# A nanobody against a bacterial SH3 domain

How does a protein grip a surface where tryptophan rings lie beside polar side chains and exposed backbone? The rings offer nonpolar contact, while the polar groups need new partners if they give up water. That was the problem posed by our target, an SH3 domain-containing protein from an unclassified Bacteroidota bacterium.

The target sequence: MMDRYITIKPWETNAPYHLELLANDLVQVAEKQPDKPEWKDWIWCHDSINSGWVPKHLIAILNNNTGKVLDNYSAKELSIGAGEVITGIQEYCGWVWSVNDESGEKGWLPEEILLKLSA

The starting nanobody: QVQLVESGGGSAQPGGSLRLSCAVSGSISDILKLGWFRQAPGKQRELVARIDVFSRIINYADSVKGRFTISRDNGWNTVYLQSNSLKPEDSAVYYCNVVVSSGSPFNGLYYWGQGTQVTVSS

The predicted pose of the binder on its target:
């Protein structure tokens, strides 16, 4: 069941690119992963032009440098103002994959700027 | 905040070379990526070369592979683009780019220099 939220702060991204992975894609996996608690459930991956954190469970390690993408993934973040209502589709590690119901635009938002609305 | 100043642009003949430099200063902890983008008139800004600081993997646009080399000088916070075998289609404004951590796992914050013009005669 998807939940609705209201934003209590704006969120904005200025990235011209974001990681877009399709199931069965091969990606480069960084040999050394950061030893920090906040990233323990993430894995740093590269496609042909970009890199970033990917939920660890979406990547099957094939060898020391290569992983297989297990399901579609987008690193797109949603730019949004405060006081906007969104629908949360999926949560991961304090982030909510969200849709703006008016525009249909999808993207990640930090849970910390979202107040959950009653169903 | 991060500040970027490009230099080394100018005119070249086909087959010539230019070395672009970018001085990086300011609050430079948590840099994720260092790179060069370019924008020709009427086109969108495109990646030319990028160093991923964490993994140390370097990526090049297909159009410049074998001709361009990105590097950095850790001691001086400078990023270079050695641009060899220049072609008229390499003519563009070249922008230094730094990406720093925003606390988001997905993307960082993008910072840009003012750009330096590279013009290769036809």
């Amino acid at each position: 069941m998807m939940d609705r939220y209201i934003t209590i702060k704006p969120w904005e991204t200025n990235a011209p690119y974001h990681l877009e992975l399709l199931a069965n894609d091969l990606v480069q996996v960084a040999e050394k992963q950061p030893d920090k608690p906040e990233w323990k459930d993430w894995i740093w991956c590269h496609d042909s032009i970009n890199s970033g954190w990917v939920p660890k469970h979406l990547i099957a390690i094939l060898n020391n440098n290569t992983g297989k993408v297990l399901d579609n993934y987008s690193a797109k973040e949603l730019s949004i103002g405060a006081g906007e209502v969104i629908t949360g589709i999926q949560e991961y590690c304090g982030w909510v994959w969200s849709v703006n119901d008016e525009s249909g635009e999808k993207g990640w938002l930090p849970e910390e700027i979202l107040l959950k609305l009653s169903a | 905040q991060v500040q970027l100043v490009e230099s080394g642009g100018g005119s070249a003949q086909p087959g010539g070379s230019l070395r672009l430099s970018c001085a990086v200063s300011g609050s430079i902890s948590d840099i994720l990526k260092l790179g060069w983008f370019r924008q020709a008139p009427g086109k969108q800004r495109e990646l030319v070369a990028r160093i991923d600081v964490f993994s140390r993997i370097i990526n090049y646009a297909d159009s410049v592979k074998g001709r361009f080399t990105i590097s950095r000088d850790n001691g001086w916070n400078t990023v270079y683009l050695q641009s060899n075998s220049l072609k008229p289609e390499d003519s563009a404004v070249y922008y230094c780019n730094v990406v720093v951590s925003s606390g988001s796992p997905f993307n960082g914050l993008y910072y840009w220099g003012q750009g330096t013009q590279v013009t290769v005669s036809s």

Every structure and binding effect here came from computation, with nothing measured. Numbering is sequential along each chain, without an antibody scheme. Each mutant was compared with the parent sequence, the best design up to that point.

At the outset, the binder's CDR1 and CDR2 loops lay against the target's Trp44, His46 and Ser51. From CDR3, Pro105 and Phe106 reached into a pocket lined by the target's Trp42, Trp95 and Trp108.

## CDR2 and the aromatic pocket

Under the first substitutions, serine 55 to alanine and isoleucine 57 to arginine, the predicted interface became weaker. Both CDR2 positions still touched the target's His46, but alanine lacked the hydroxyl that had hydrogen-bonded to it, and arginine lost isoleucine's contact with the target's Gln28. Either loss could have mattered.

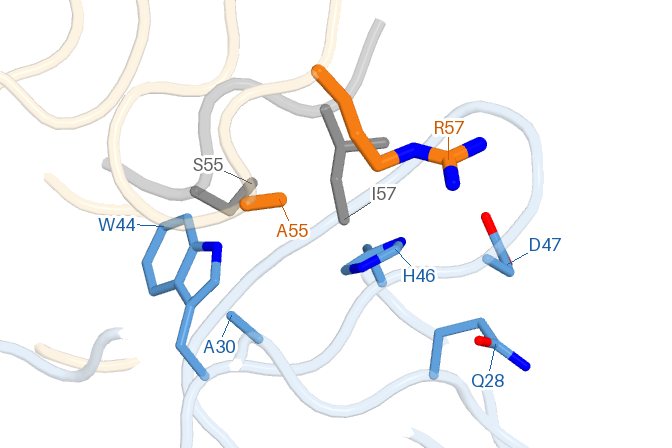
Serine 55 to alanine and isoleucine 57 to arginine near the target's Gln28 and His46, with old side chains gray, new ones orange and target residues blue. These views use one predicted model apiece and draw its polar contacts as dashes; a bond that most other predictions lack is treated as absent in the text.

According to the structural model, changing phenylalanine 106 to asparagine, asparagine 107 to serine and tyrosine 110 to tryptophan decreased binding. The binder's small, polar Asn106 left the aromatic pocket for the target's His18 and Leu19, and Ser107 lost the bond to the target's Ala75 backbone. Added contact between Trp110 and the target's Tyr17 apparently could not compensate.

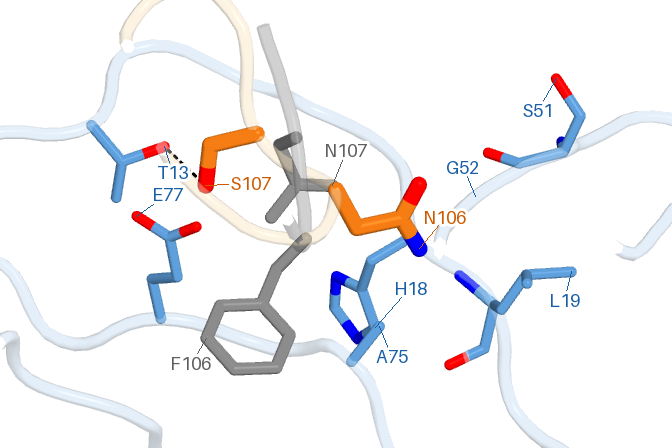
Phenylalanine 106 to asparagine and asparagine 107 to serine, with the target's His18, Leu19, Ala75 and Glu77.

As long as it carried lysine 33 to proline and serine 55 to aspartate, the binder was predicted to fall far behind the parent sequence. Proline gave up lysine's hydrogen bonds to the target's Asn50 and Ser51, while aspartate kept the bond to the target's His46. A constrained CDR1 backbone or a partly buried charge might have been responsible.

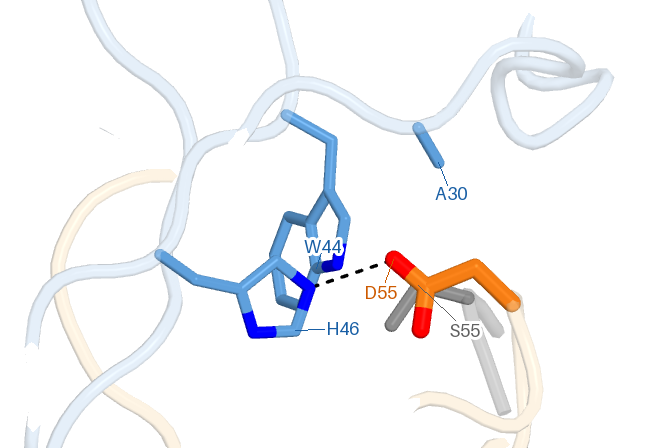
Serine 55 to aspartate beside the target's Ala30, Trp44 and His46.

The computed outcome of phenylalanine 54 to isoleucine, phenylalanine 106 to tryptophan and asparagine 107 to tyrosine was a greatly destabilized complex. No reliable binding arrangement emerged. Larger rings may have crowded CDR3 against the pocket, but there were no trustworthy contacts to show it.

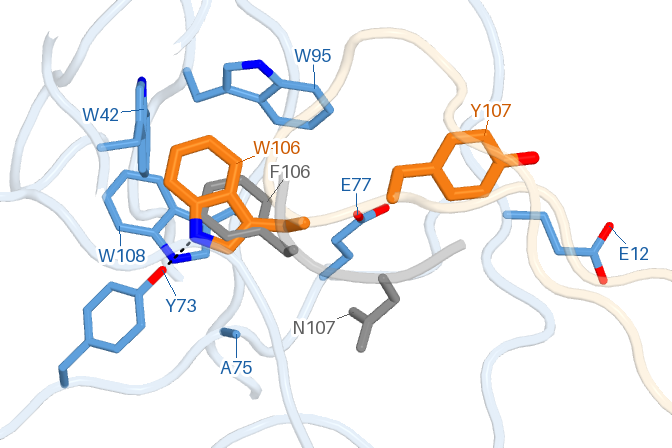
Phenylalanine 106 to tryptophan and asparagine 107 to tyrosine, with the target's Trp42, Glu77, Trp95 and Trp108.

## The Trp44 face and the CDR3 loop

With lysine 33 to glycine and phenylalanine 54 to tryptophan applied, predicted binding was roughly maintained. Glycine made no lasting contact, while tryptophan kept the packing on the target's Pro34 and Trp44 and reached its Lys36. Either lysine's hydrogen bonds were worth little, or the new contacts offset them.

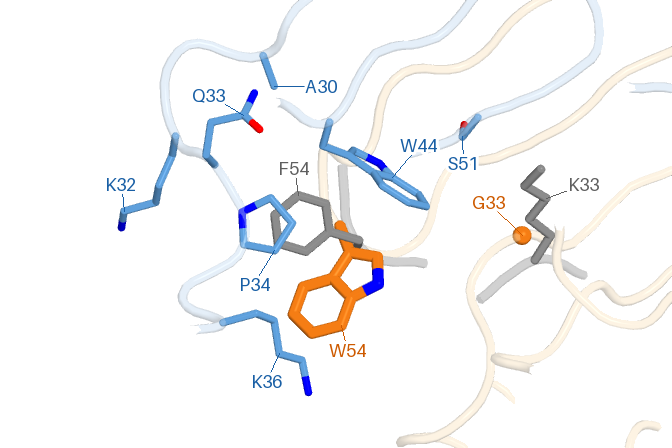
Lysine 33 to glycine and phenylalanine 54 to tryptophan, with the target's Pro34, Lys36, Trp44 and Ser51.

Under aspartate 52 to leucine, serine 104 to isoleucine and proline 105 to isoleucine, the modelled interface became far weaker, and the binder could not be placed with confidence. The aspartate had hydrogen-bonded to the target's Trp44 and Ser51, the serine to its Glu77, and the proline had nestled among its tryptophans. Extra hydrophobic bulk was probably a poor replacement for such specific fits.

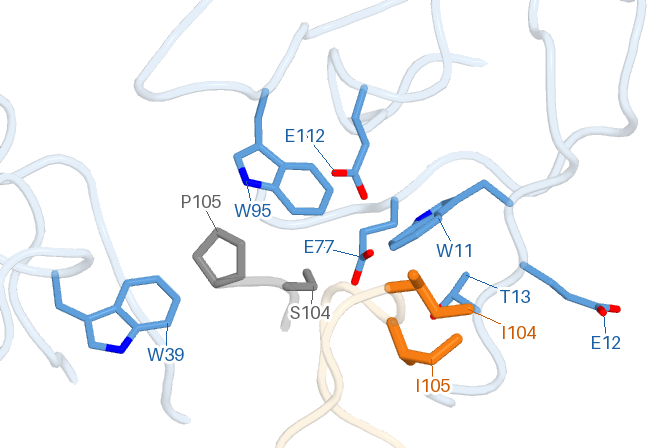
Serine 104 and proline 105 to isoleucine, laid onto the parent's pose near the target's Trp39, Glu77 and Trp95.

The structural model indicated that phenylalanine 54 to glycine with tyrosine 110 to phenylalanine left binding essentially unaffected. The binder's Phe110 kept both the backbone bond to the target's Asn14 and the packing on its Ala15 and Pro16, so the hydroxyl looked dispensable. Gly54 lost the packing on the target's Pro34 and Trp44, and the contacts did not explain why that was tolerated.

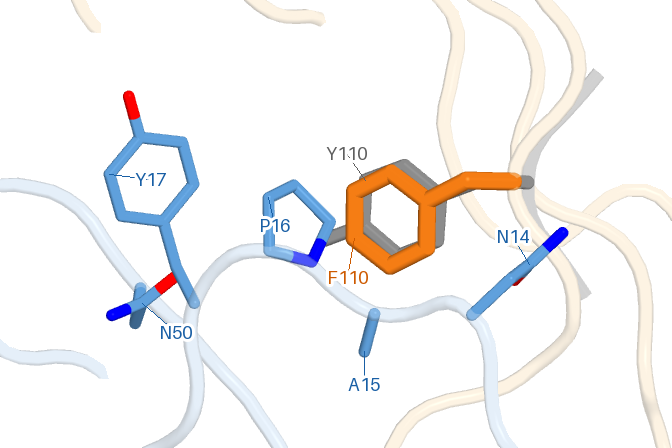
Tyrosine 110 to phenylalanine against the target's Asn14, Ala15 and Pro16.

When phenylalanine 106 to tryptophan and glycine 108 to alanine were included, the binder was expected to do far worse than the parent sequence. Neither mutant bearing Trp106 had found a dependable pose, suggesting a pocket too tight for it. However, the binder's Gly108, which only grazed the target, might have been needed to let CDR3 bend.

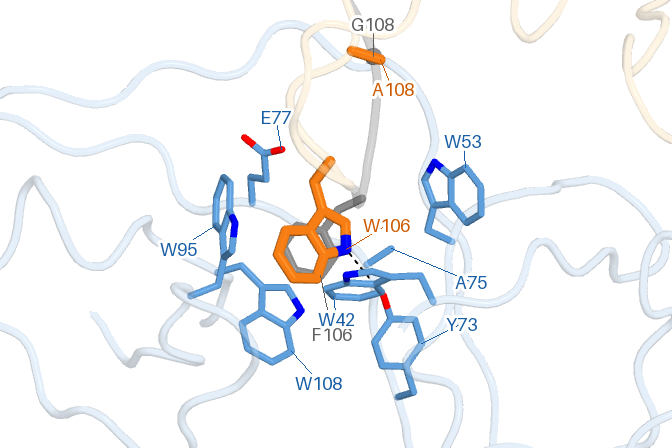
Phenylalanine 106 to tryptophan and glycine 108 to alanine, with the target's Trp42, Tyr73, Trp95 and Trp108.

## His46 and the Asn14 loop

For serine 55 to threonine and leucine 109 to tyrosine, the predicted outcome was a stabilized complex. Threonine kept the hydrogen bond to the target's His46 and, with its extra methyl, also packed on the target's Ala30. Tyrosine rested on the target's Asn14, which leucine had only brushed. Either could have helped, and both entered the parent sequence.

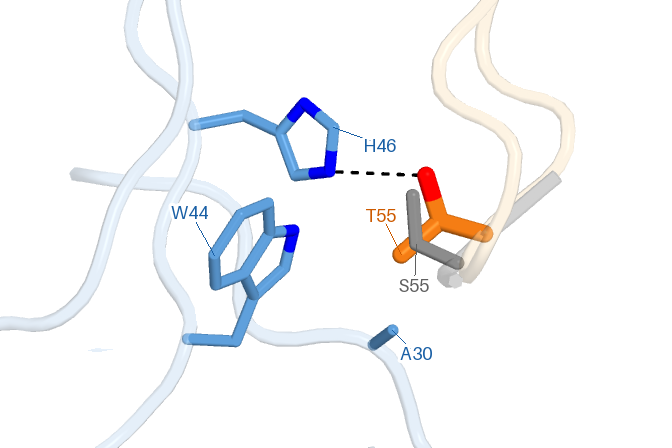
Serine 55 to threonine near the target's Ala30, Trp44 and His46.

With phenylalanine 54 to arginine and tyrosine 110 to tryptophan in place, binding was predicted to be reduced. The binder's Trp110 again reached the target's Tyr17. Arg54 kept the old packing but brought positive charge close to the target's Lys36. Since even glycine had been tolerated there, repulsion was a plausible explanation.

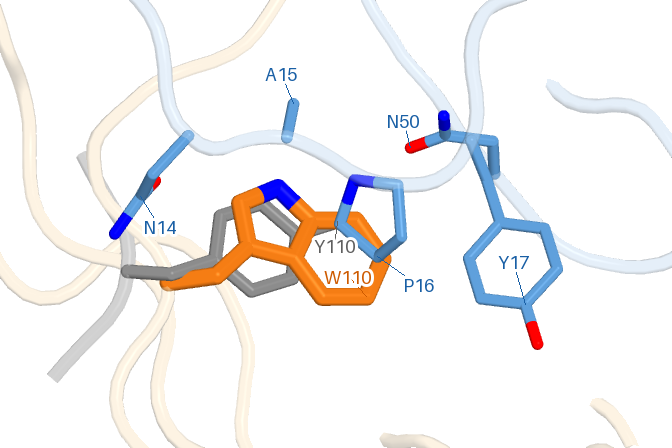
Tyrosine 110 to tryptophan beside the target's Asn14, Pro16 and Tyr17.

Under leucine 32 to threonine, aspartate 52 to tyrosine and phenylalanine 106 to tyrosine, the computed interface became much weaker and yielded no credible pose. The leucine had scarcely touched the target, so suspicion fell on losing aspartate's hydrogen bonds or pushing a hydroxyl into the pocket.

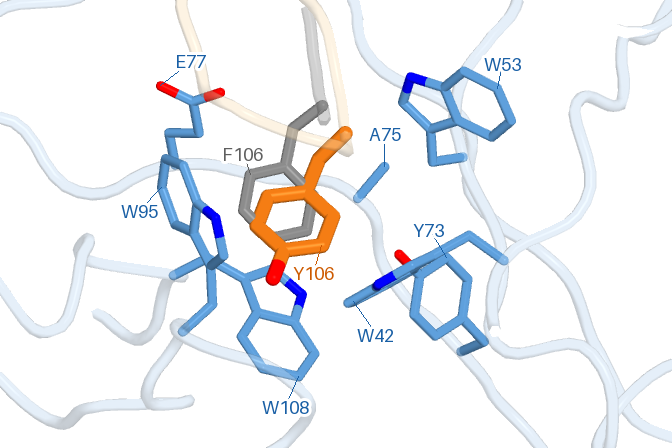
Phenylalanine 106 to tyrosine among the target's Trp42, Tyr73, Trp95 and Trp108.

According to the model, leucine 32 to tyrosine, lysine 33 to valine and tyrosine 110 to tryptophan together increased binding. The binder's Tyr32 packed on the target's Trp44, and Trp110 extended onto its Tyr17. Val33 gave up lysine's hydrogen bonds, again apparently affordably. Trp110 had also appeared in two poorer mutants, so its own contribution remained uncertain. This mutant became the parent sequence.

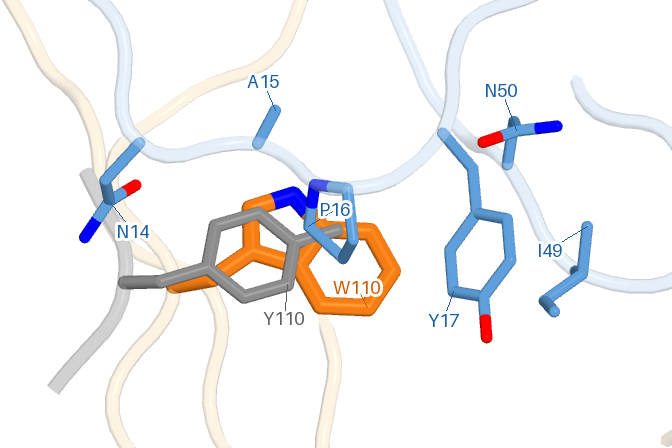
Tyrosine 110 to tryptophan, with the target's Ala15, Pro16, Tyr17 and Ile49.

## The CDR3 tip and the CDR2 turn

As long as serine 104 to threonine and phenylalanine 106 to methionine were present, the binder was predicted to trail the parent sequence badly. Threonine lost the hydrogen bond to the target's Glu77 and traded the target's Trp95 for its Trp11. Methionine stayed in the pocket, but a flexible chain probably matched those rings less well than a flat phenyl group.

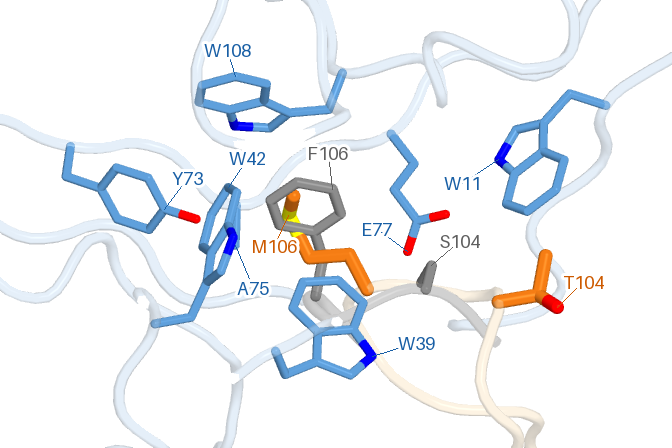
Serine 104 to threonine and phenylalanine 106 to methionine, with the target's Trp11, Trp42, Glu77 and Trp108.

The modelled result of threonine 55 to leucine and tyrosine 109 to phenylalanine was a strongly destabilized complex. The binder's Phe109 packed on the target's Asn14, which tyrosine by then only skimmed. Leu55 spread onto the target's Val29 and Trp44 but could not hydrogen-bond to its His46, suggesting that broader packing did not repay a lost polar partner.

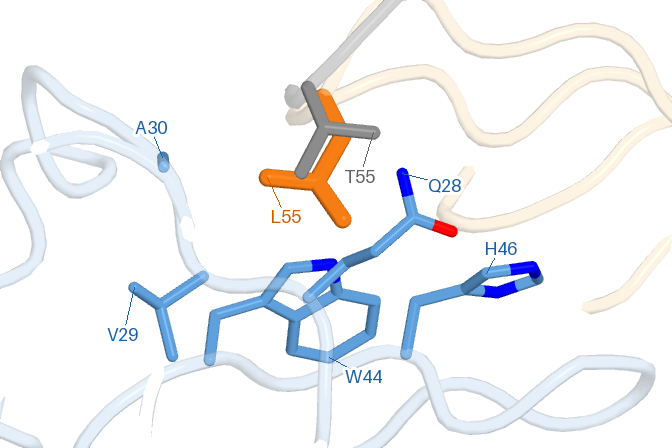
Threonine 55 to leucine near the target's Val29, Ala30, Trp44 and His46.

With phenylalanine 54 to tyrosine and glycine 103 to aspartate applied, predicted binding was enhanced, and both were carried forward. Tyrosine packed on the target's Pro34 and Trp44 as before, and aspartate, like glycine, hardly met the target. Their own contacts did not explain the gain. It may have been indirect, since the binder's Tyr32 now hydrogen-bonded to the target's Trp53.

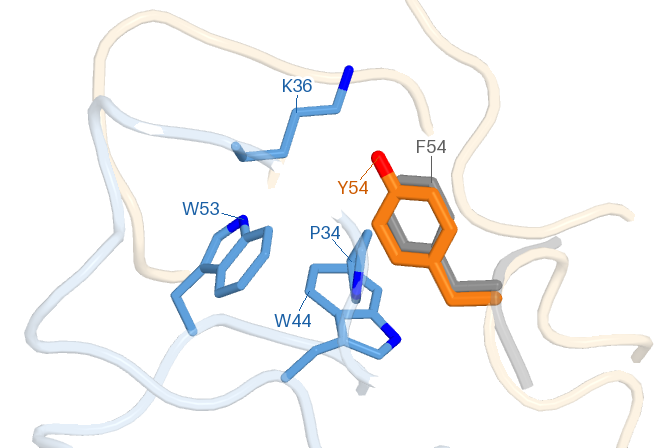
Phenylalanine 54 to tyrosine, with the target's Pro34, Lys36, Trp44 and Trp53.

Under serine 104 to arginine and phenylalanine 106 to leucine, the predicted interface became far weaker. Arginine formed a salt bridge with the target's Glu112 but lost serine's bond to its Glu77. Leucine occupied the pocket without an aromatic face. The binder's Tyr32 also lost its bond to the target's Trp53, and the salt bridge apparently could not cover these losses.

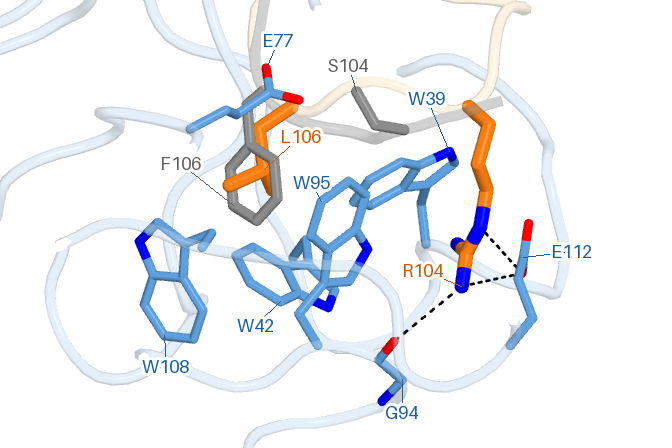
Serine 104 to arginine and phenylalanine 106 to leucine, with the target's Glu77, Trp95, Trp108 and Glu112.

In the structural model, threonine 55 to isoleucine, asparagine 59 to arginine and serine 102 to proline sharply decreased binding. Like leucine, isoleucine touched more of the target but lacked the hydrogen bond to its His46. The binder's Arg59 lost asparagine's bond to the target's Gln28, while Pro102 remained peripheral, though it may have constrained CDR3.

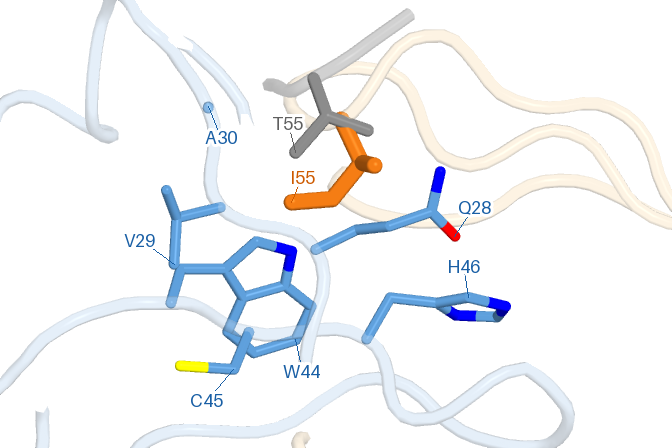
Threonine 55 to isoleucine among the target's Gln28, Val29, Trp44 and His46.

## The whole interface

The best design was the mutant that introduced Tyr54 and Asp103, having inherited Tyr32, Val33, Thr55, Tyr109 and Trp110. It was predicted to bind far better than the starting nanobody, with a confidently modelled interface.

Its sequence: QVQLVESGGGSAQPGGSLRLSCAVSGSISDIYVLGWFRQAPGKQRELVARIDVYTRIINYADSVKGRFTISRDNGWNTVYLQSNSLKPEDSAVYYCNVVVSSDSPFNGYWYWGQGTQVTVSS

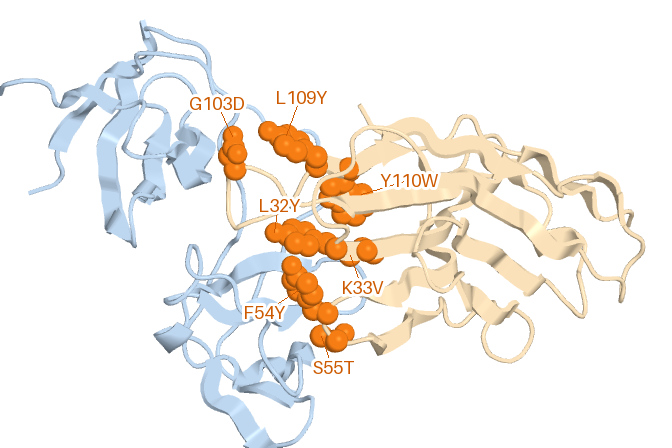
The final complex, with the target pale blue, the binder pale orange and side chains that differ from the start as orange spheres.

So what did this target want? Substitutions always came in groups, so each preference was an inference. The predictions favored keeping the binder's Pro105 and Phe106 in the tryptophan pocket, flanked by Ser104 and Asn107 bonding to the target's Glu77. In CDR2 they favored Asp52, bonded to the target's Trp44 and Ser51, and a small neutral hydroxyl at position 55 for its His46.

Around that core, the best design placed aromatic rings at binder positions 32 and 54 against the target's Trp44, and at 110 along its Ala15 to Tyr17. Positions 33 and 54 were comparatively forgiving. The predictions argued against replacing Phe106 or Asp52, against a purely hydrophobic or acidic residue at position 55, and against positive charge beside the target's Lys36.